# Side-chain recognition in a minibinder for Mobile mystery protein A

The target was Mobile mystery protein A from a Chitinophagaceae bacterium.

Target sequence: MVNKKQRLILEQVSRNLATFQQGAYTPFPSEGWVRTIRKAINMSLAQLARRLQKKPPTVNDFEKREQAGTITLQSLREIAEAMDMKLVYAIVPKSGTLDEMVNEKVALKAQEIVNRTSTTMALEDQENTKARLLDAFAEKKIELKNEMPKFLWD

Starting binder sequence: SPENRREVRRLRRMAMALYREDQGERVEDFSPEERRALREAKEEFSPGNRRPILRFMSEAFARL

The two are predicted to dock like this:
């Protein structure tokens, strides 16, 4: 069965993430983005604190939490807006496109299923057996990619 | 279905071409059809997507 809706969603999300994947190669600054940008535009800690209606030690703590990765998205968004900026973020595959990541999982699962179900196959000759194994693998890949079952992620 | 069988045959040709290259066979010795299958495979599959195919073939063929 072909899960056309799931396939279209995957394709569209893969395209949308491609824009962010170029930016993923920019390293996270060691002081975090908030402190780095604040210094680059020459905004003092006290000035940012006033825009947030907070005390300067509280904003210094926010900057430390960003550095540690413990700041909430809500806080980070509020701080960005206080600096007249917008928070933008994404979660991207470690390499390649999202569609390629799914294809890799499909192939790995297809291999697992075919290997498990073909261990007792009677052998006529090597070429016929190789062809049947490849056909079984290809058929399973097509099936799994068309269905996109949740168990790909087990 | 006819479309499924056509796709299976295409994938089989591509997988076999990748495997022969991986085993050290020289591309100069491939037929024109096999060279086309190899080019199609490299266009369709990233290096990461080729690895599970080659692992499957290596493991399955070793048991013959």
């Amino acid at each position: 069965m072909v899960n056309k809706k799931q396939r279209l969603i995957l394709e569209q999300v893969s395209r949308n993430l491609a824009t962010f994947q170029q930016g993923a190669y920019t390293p996270f600054p060691s002081e975090g983005w908030v402190r780095t940008i604040r210094k680059a535009i020459n905004m003092s800690l006290a000035q940012l604190a006033r825009r947030l209606q907070k005390k300067p030690p509280t904003v210094n703590d926010f900057e430390k939490r960003e550095q540690a990765g413990t700041i909430t998205l809500q806080s980070l968004r509020e701080i960005a807006e206080a600096m007249d900026m917008k928070l933008v973020y994404a979660i991207v595959p470690k390499s390649g496109t999202l569609d390629e990541m799914v294809n890799e999982k499909v192939a790995l699962k297809a291999q697992e299923i075919v290997n498990r179900t073909s261990t007792t196959m009677a052998l006529e000759d090597q070429e016929n057996t190789k062809a049947r194994l490849l056909d079984a693998f290809a058929e399973k890949k097509i099936e799994l990619k068309n269905e996109m079952p949740k168990f790909l992620w087990d | 279905s006819p479309e499924n069988r056509r796709e299976v045959r295409r994938l089989r040709r591509m997988a076999m071409a990748l495997y022969r290259e991986d085993q050290g066979e020289r591309v100069e010795d491939f037929s024109p059809e096999e060279r086309r299958a190899l080019r199609e495979a490299k266009e369709e599959f990233s290096p990461g997507n080729r690895r599970p195919i080659l692992r499957f073939m290596s493991e399955a063929f070793a048991r013959l």

All structures and binding outcomes described here were computed, and none was measured.

## 1. P52A + A60G + R63V

This variant was predicted to bind more weakly than the starting design, which remained the template, the best design so far. In helix 3 of the binder, P52 had rested against target A107 and L108, while A60 and R63 only grazed the target near N115. The variant could not be placed reliably. Lost contact at position 52 or a helix loosened by glycine might have contributed, but the substitutions were not tested separately.

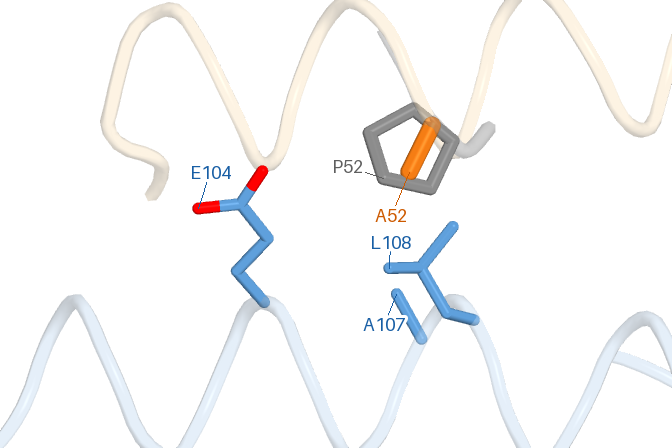
P52A is shown near target E104, A107 and L108, with the old side chain gray, the new one orange and target residues blue. Only one of the repeated predictions is pictured each time, with dashes for its possible hydrogen bonds; the text counts only contacts that most of the models share.

## 2. L64D

The modelled interaction got weaker with L64D. The binder's terminal leucine had lain against target Q126, T129 and K130, and the aspartate variant had no dependable binding geometry. Although these neighbors are polar, their side chains include hydrocarbon portions that probably suited leucine better than a short carboxylate.

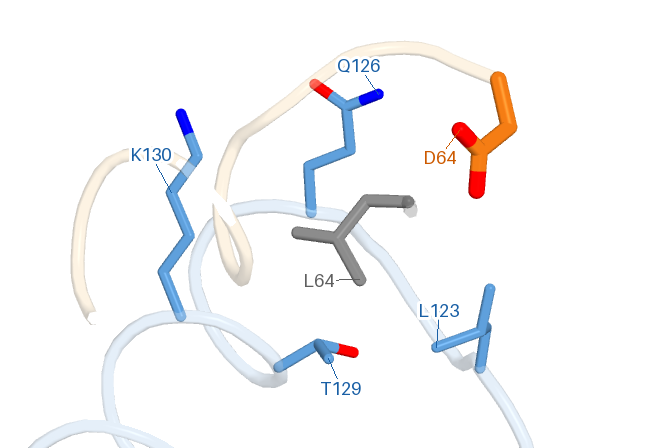
L64D is shown near target L123, Q126, T129 and K130, with the variant laid onto the earlier design's pose.

## 3. L64A

L64A was expected to be a weaker binder than the template. Its placement was uncertain, leaving nothing to compare with leucine's contacts at target Q126, T129 and K130. Because alanine adds no charge, the two results at this position together suggested that the loss of nonpolar bulk mattered.

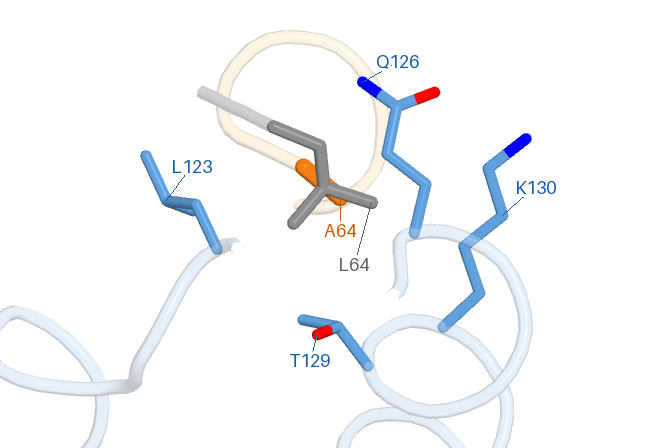
L64A is shown beside target L123, Q126, T129 and K130.

## 4. A15F

With A15F, the binder was predicted to bind much more tightly, and this variant became the template. A15, in helix 1, had scarcely reached target L134, whereas phenylalanine met L134, F137, A138 and K141. The ring probably filled an underused, largely hydrophobic patch. Elsewhere, binder N49 gained a hydrogen bond to target N103, and binder F56 lost contact with target L133 and L134.

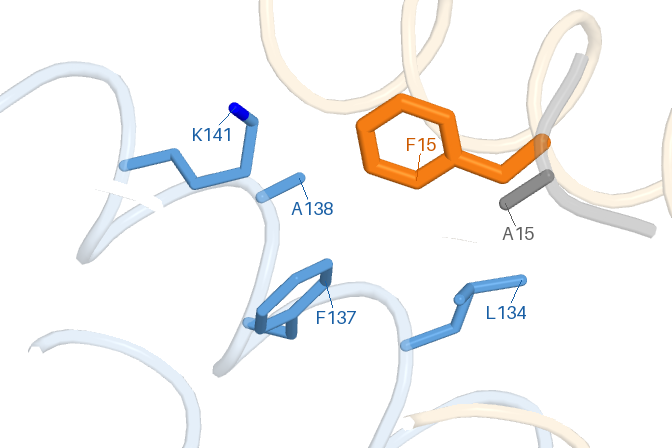
A15F is shown with target L134, F137, A138 and K141.

## 5. N49E

N49E made the modelled interaction stronger and was carried forward. Near the start of helix 3, the asparagine had touched target E100 and hydrogen-bonded to its backbone and to N103. Glutamate instead lay against target N103 and E104 and formed a salt bridge with K141, a charge pairing that plausibly outweighed the lost hydrogen bonds. Farther along the helix, F56 gained contact with target N115 and L133, and E59 hydrogen-bonded to N115.

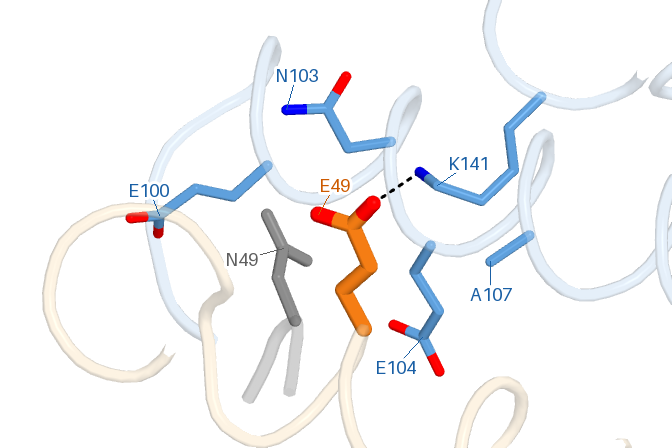
N49E is shown among target E100, N103, E104, A107 and K141.

## 6. E49R + F61D + R63T

This combination was expected to be a far weaker binder, and no reliable complex emerged. In the template, E49 had paired with target K141, F61 had covered target K130 and L134, and R63 had hydrogen-bonded to target N115 and S118. Reversing a charge, putting a carboxylate on a nonpolar surface and shortening a hydrogen-bond donor could each have been costly.

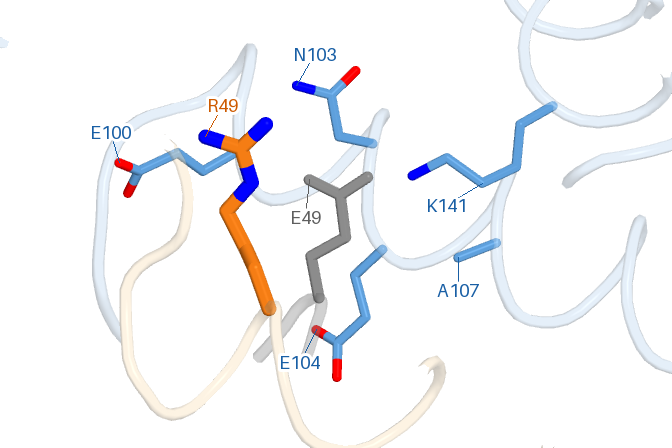
E49R is shown near target E100, N103, E104, A107 and K141.

## 7. V8I

Predicted binding was essentially unchanged by V8I, so the template kept valine. Both side chains reached from helix 1 to target D135, A138 and E139. Isoleucine preserves valine's branched, nonpolar character, and its extra carbon apparently found little more to bury.

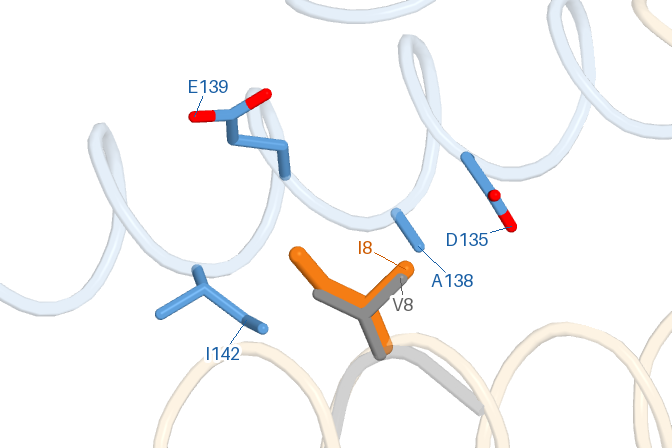
V8I is shown beside target D135, A138, E139 and I142.

## 8. E7Y

E7Y left the modelled interaction about as strong as before and was not retained. Tyrosine leaned on target I142 as glutamate had, while binder V8 lost contact with target A138. The similar outcome for such different side chains suggested that this helix 1 position made few chemical demands.

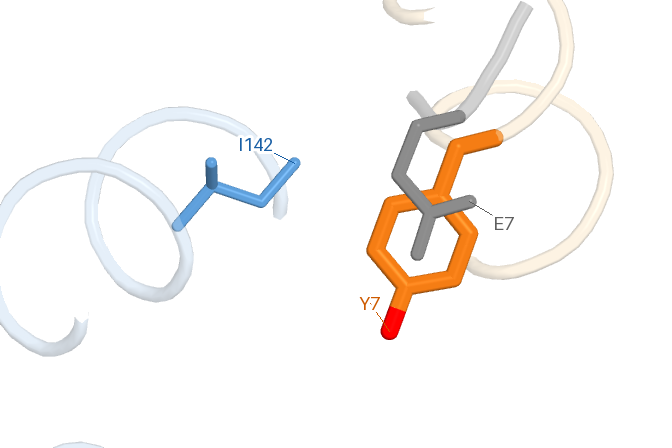
E7Y is shown next to target I142.

## 9. R12Q + S46E + R63H

These substitutions gave a variant predicted to bind much more weakly, with no well-defined position on the target. Binder R12 had contacted target L134 and formed a salt bridge with D135, which neutral glutamine cannot do. S46E put a negative charge in the binder loop beside target E100, and R63H replaced the arginine that had hydrogen-bonded to target N115 and S118. The three possible penalties could not be separated.

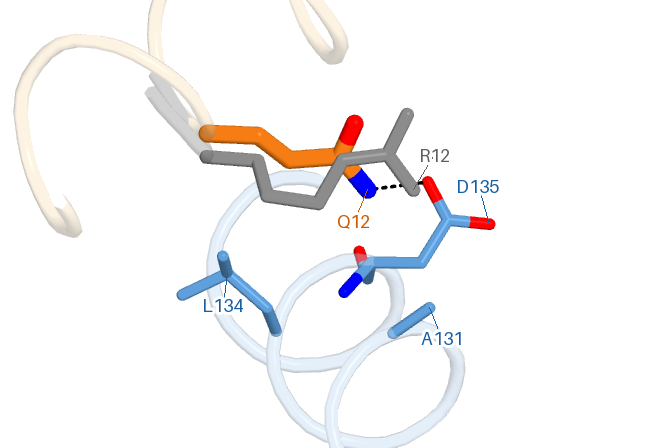
R12Q is shown with target A131, L134 and D135.

## 10. F45W + S46D + I53R

The modelled interaction became far weaker with this set, and the binding arrangement was unresolved. I53, in helix 3, had sat against target F137, where arginine would bring a charge into a hydrophobic contact. In the binder loop, aspartate at 46 might have repelled target E100, while tryptophan enlarged a residue that had only brushed target K141. Any of these might have contributed.

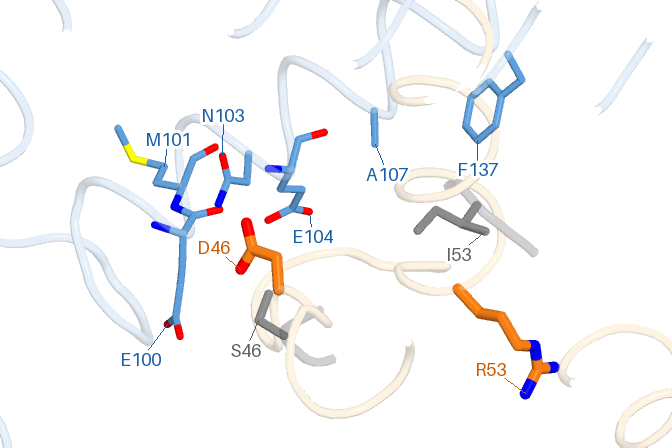
I53R + S46D is shown near target E100, M101, N103, E104, A107 and F137, with the variant laid onto the earlier design's pose.

## 11. R12K

R12K was predicted to bind about as tightly as the template, which stayed in place. Lysine preserved both arginine's contact with target L134 and its salt bridge with D135, suggesting that either long, positive side chain would serve. Binder V8 lost contact with target D135, and binder F56 and R63 with target N115, at no evident net cost.

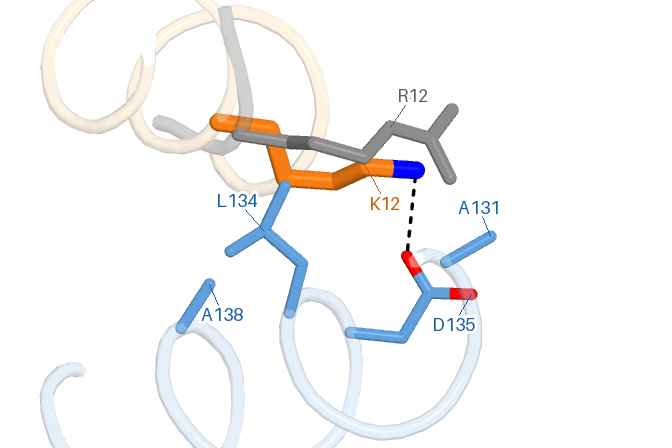
R12K is shown beside target A131, L134, D135 and A138.

## 12. E7K + V8E + M57E

A much weaker binder was expected from this combination, which could not be positioned with confidence. V8 had lain against target A138 and the acidic D135 and E139, so glutamate there risked repulsion. M57E placed another charge where helix 3 had met hydrophobic target L134. Both seemed likelier liabilities than lysine at the apparently tolerant position 7, beside target I142, though none was isolated.

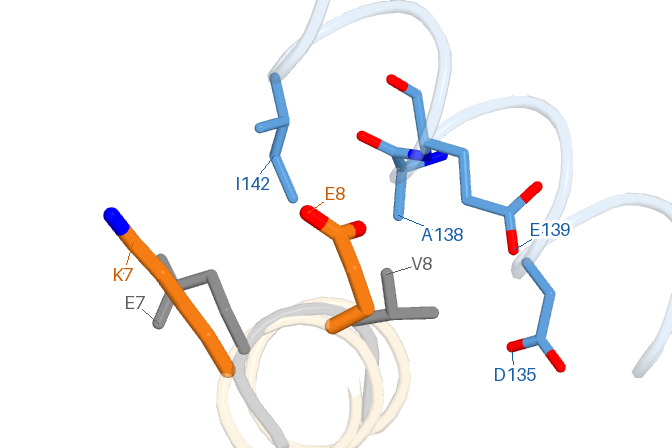
V8E + E7K is shown near target D135, A138, E139 and I142, with the variant laid onto the earlier design's pose.

## 13. G48N + E49K + L64F

This variant was predicted to bind far more weakly, and its contacts could not be assigned. Lysine at 49 would face target K141 with a like charge, undoing glutamate's salt bridge. However, asparagine also replaced a glycine that had skimmed target E104, and a rigid ring replaced the leucine against target Q126, T129 and K130. Charge reversal was therefore only one candidate explanation.

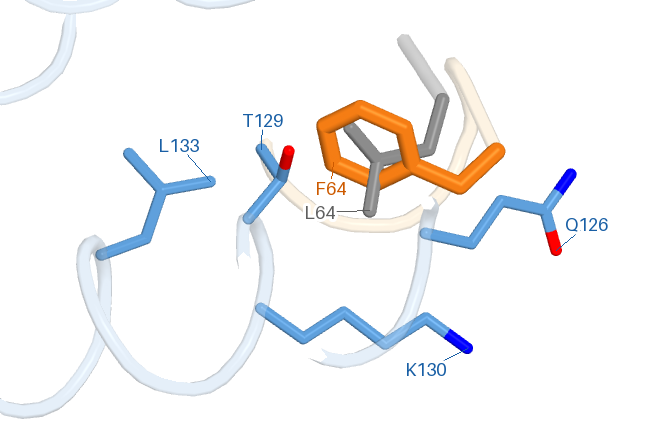
L64F is shown with target Q126, T129, K130 and L133.

## 14. V8I + L11E + P52V

The modelled interaction got stronger, and all three substitutions entered the template. In helix 1, L11 had touched target A138 and I142; glutamate kept the A138 contact, gave up I142 and formed a salt bridge with K141. I8 retained target D135, A138 and E139 as neighbors, and V52 retained A107 and L108. Meanwhile, binder F56 lost target L133, and binder E59 lost its hydrogen bonds to target Q111 and N115.

Since V8I alone had made little difference, the gain probably involved the new salt bridge, valine's fit in helix 3, or both.

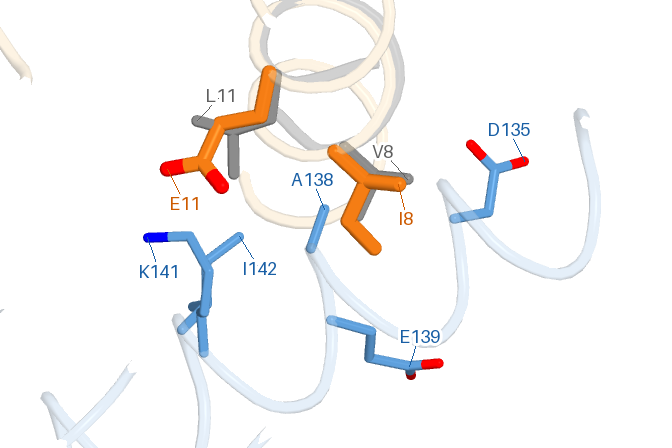
V8I + L11E is shown among target D135, A138, E139, K141 and I142.

## 15. I8F + F45D + F61I

Together these substitutions were expected to make a far weaker binder, for which no trustworthy placement was found. A ring at position 8 might have crowded target D135, A138 and E139, while isoleucine at 61 offered less surface to target K130 and L134. F45 had made only marginal contact with target K141, so any cost of aspartate there might have arisen within the binder. The individual effects remained unknown.

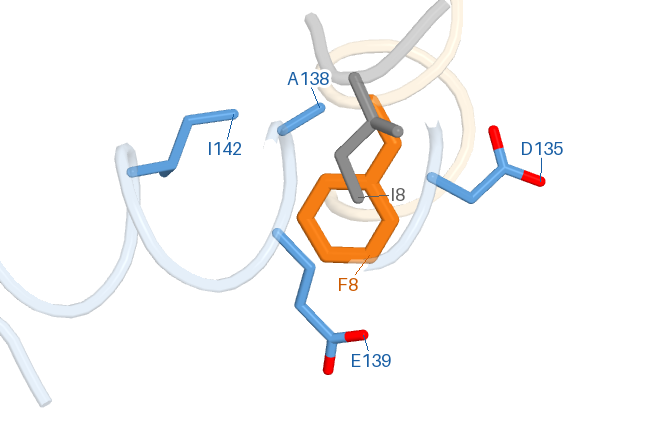
I8F is shown near target D135, A138, E139 and I142.

## 16. E49P

With E49P alone, the binder was predicted to bind much more weakly. Proline touched target N103 and E104 but could not maintain glutamate's salt bridge with K141. Binder F56 also lost target N115. New contacts from binder E11 to target I142 and binder I53 to target K141, and a hydrogen bond from binder S46 to target E100, did not compensate. The result supported a role for the negative charge, although proline might also have altered the start of helix 3.

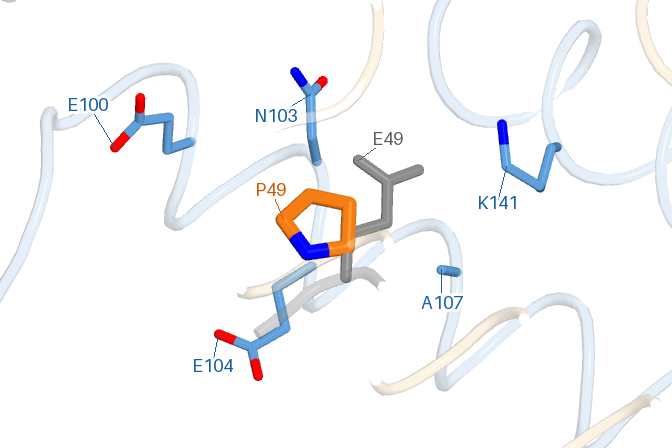
E49P is shown with target E100, N103, E104, A107 and K141.

## 17. V52M

V52M made the modelled interaction weaker and was set aside. Valine had fitted against target A107 and L108, whereas methionine contacted E104 and L108. Binder E49 picked up the A107 contact, and binder S46 hydrogen-bonded to target E104. The longer, more flexible side chain probably matched this small nonpolar surface less well.

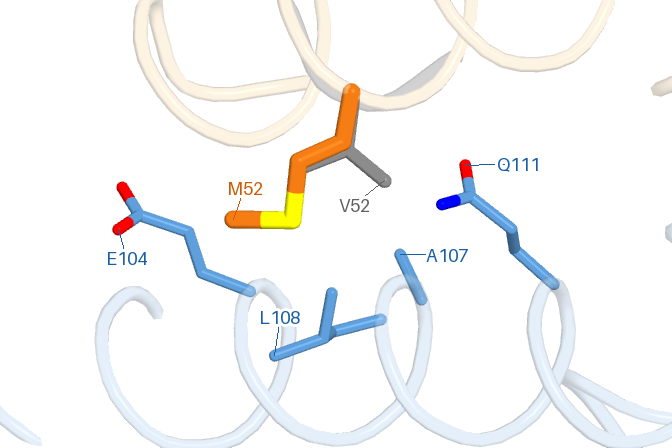
V52M is shown beside target E104, A107, L108 and Q111.

## 18. R6E + I8V + S58R

This variant was expected to bind much as the template did and did not replace it. Binder positions 6 and 58 made no persistent contact with the target before or after substitution, which probably explained their tolerance of altered charge. Valine at 8 kept isoleucine's contacts with target D135, A138 and E139, consistent with the earlier exchange of these residues.

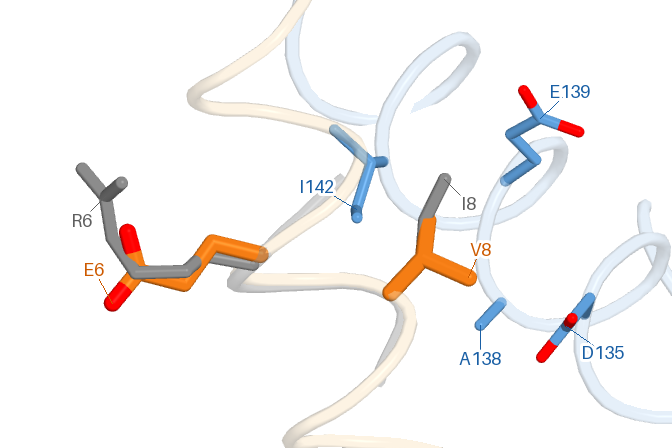
I8V + R6E is shown with target D135, A138, E139 and I142.

## The final design and the target's preferences

The best design was variant 14, carrying V8I + L11E + A15F + N49E + P52V. It was predicted to bind much more tightly than the starting design, through a confidently modelled interface.

Final binder sequence: SPENRREIRRERRMFMALYREDQGERVEDFSPEERRALREAKEEFSPGERRVILRFMSEAFARL

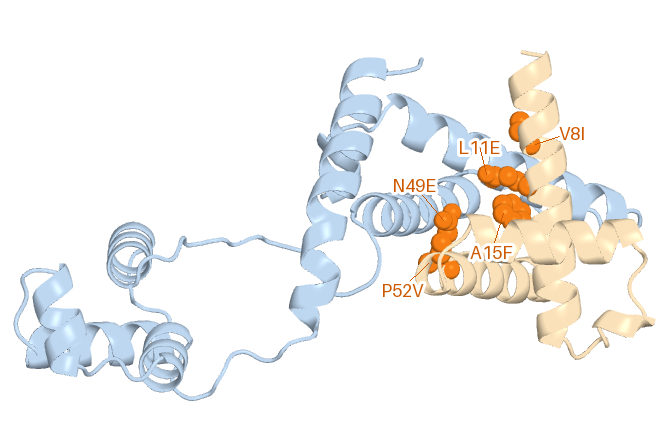
The whole final complex is shown with the target pale blue, the binder pale orange and the side chains that differ from the start as orange spheres.

The predictions favored nonpolar cover for the target's helical surface around L134, F137 and A138. Phenylalanine at binder position 15 gave the clearest gain, joining I53, F56, M57 and F61, whose individual importance was not tested. They also favored leucine at 64 and a compact side chain such as valine at 52, against target A107 and L108. Valine and isoleucine served equally at 8, and position 7 accepted glutamate or tyrosine.

Around this core, the predictions favored complementary charges: glutamate at 49 facing target K141, and arginine or lysine at 12 facing target D135. Glutamate at 11 also paired with K141, though its benefit was seen only in combination.

The substitutions most clearly disfavored were proline at 49, methionine at 52, and alanine or aspartate at 64. More tentatively, the combined variants argued against positive charge at 49, acidic residues at 8 or 46 beside the target's own carboxylates, and charged replacements for the hydrophobic residues at 53, 57 and 61.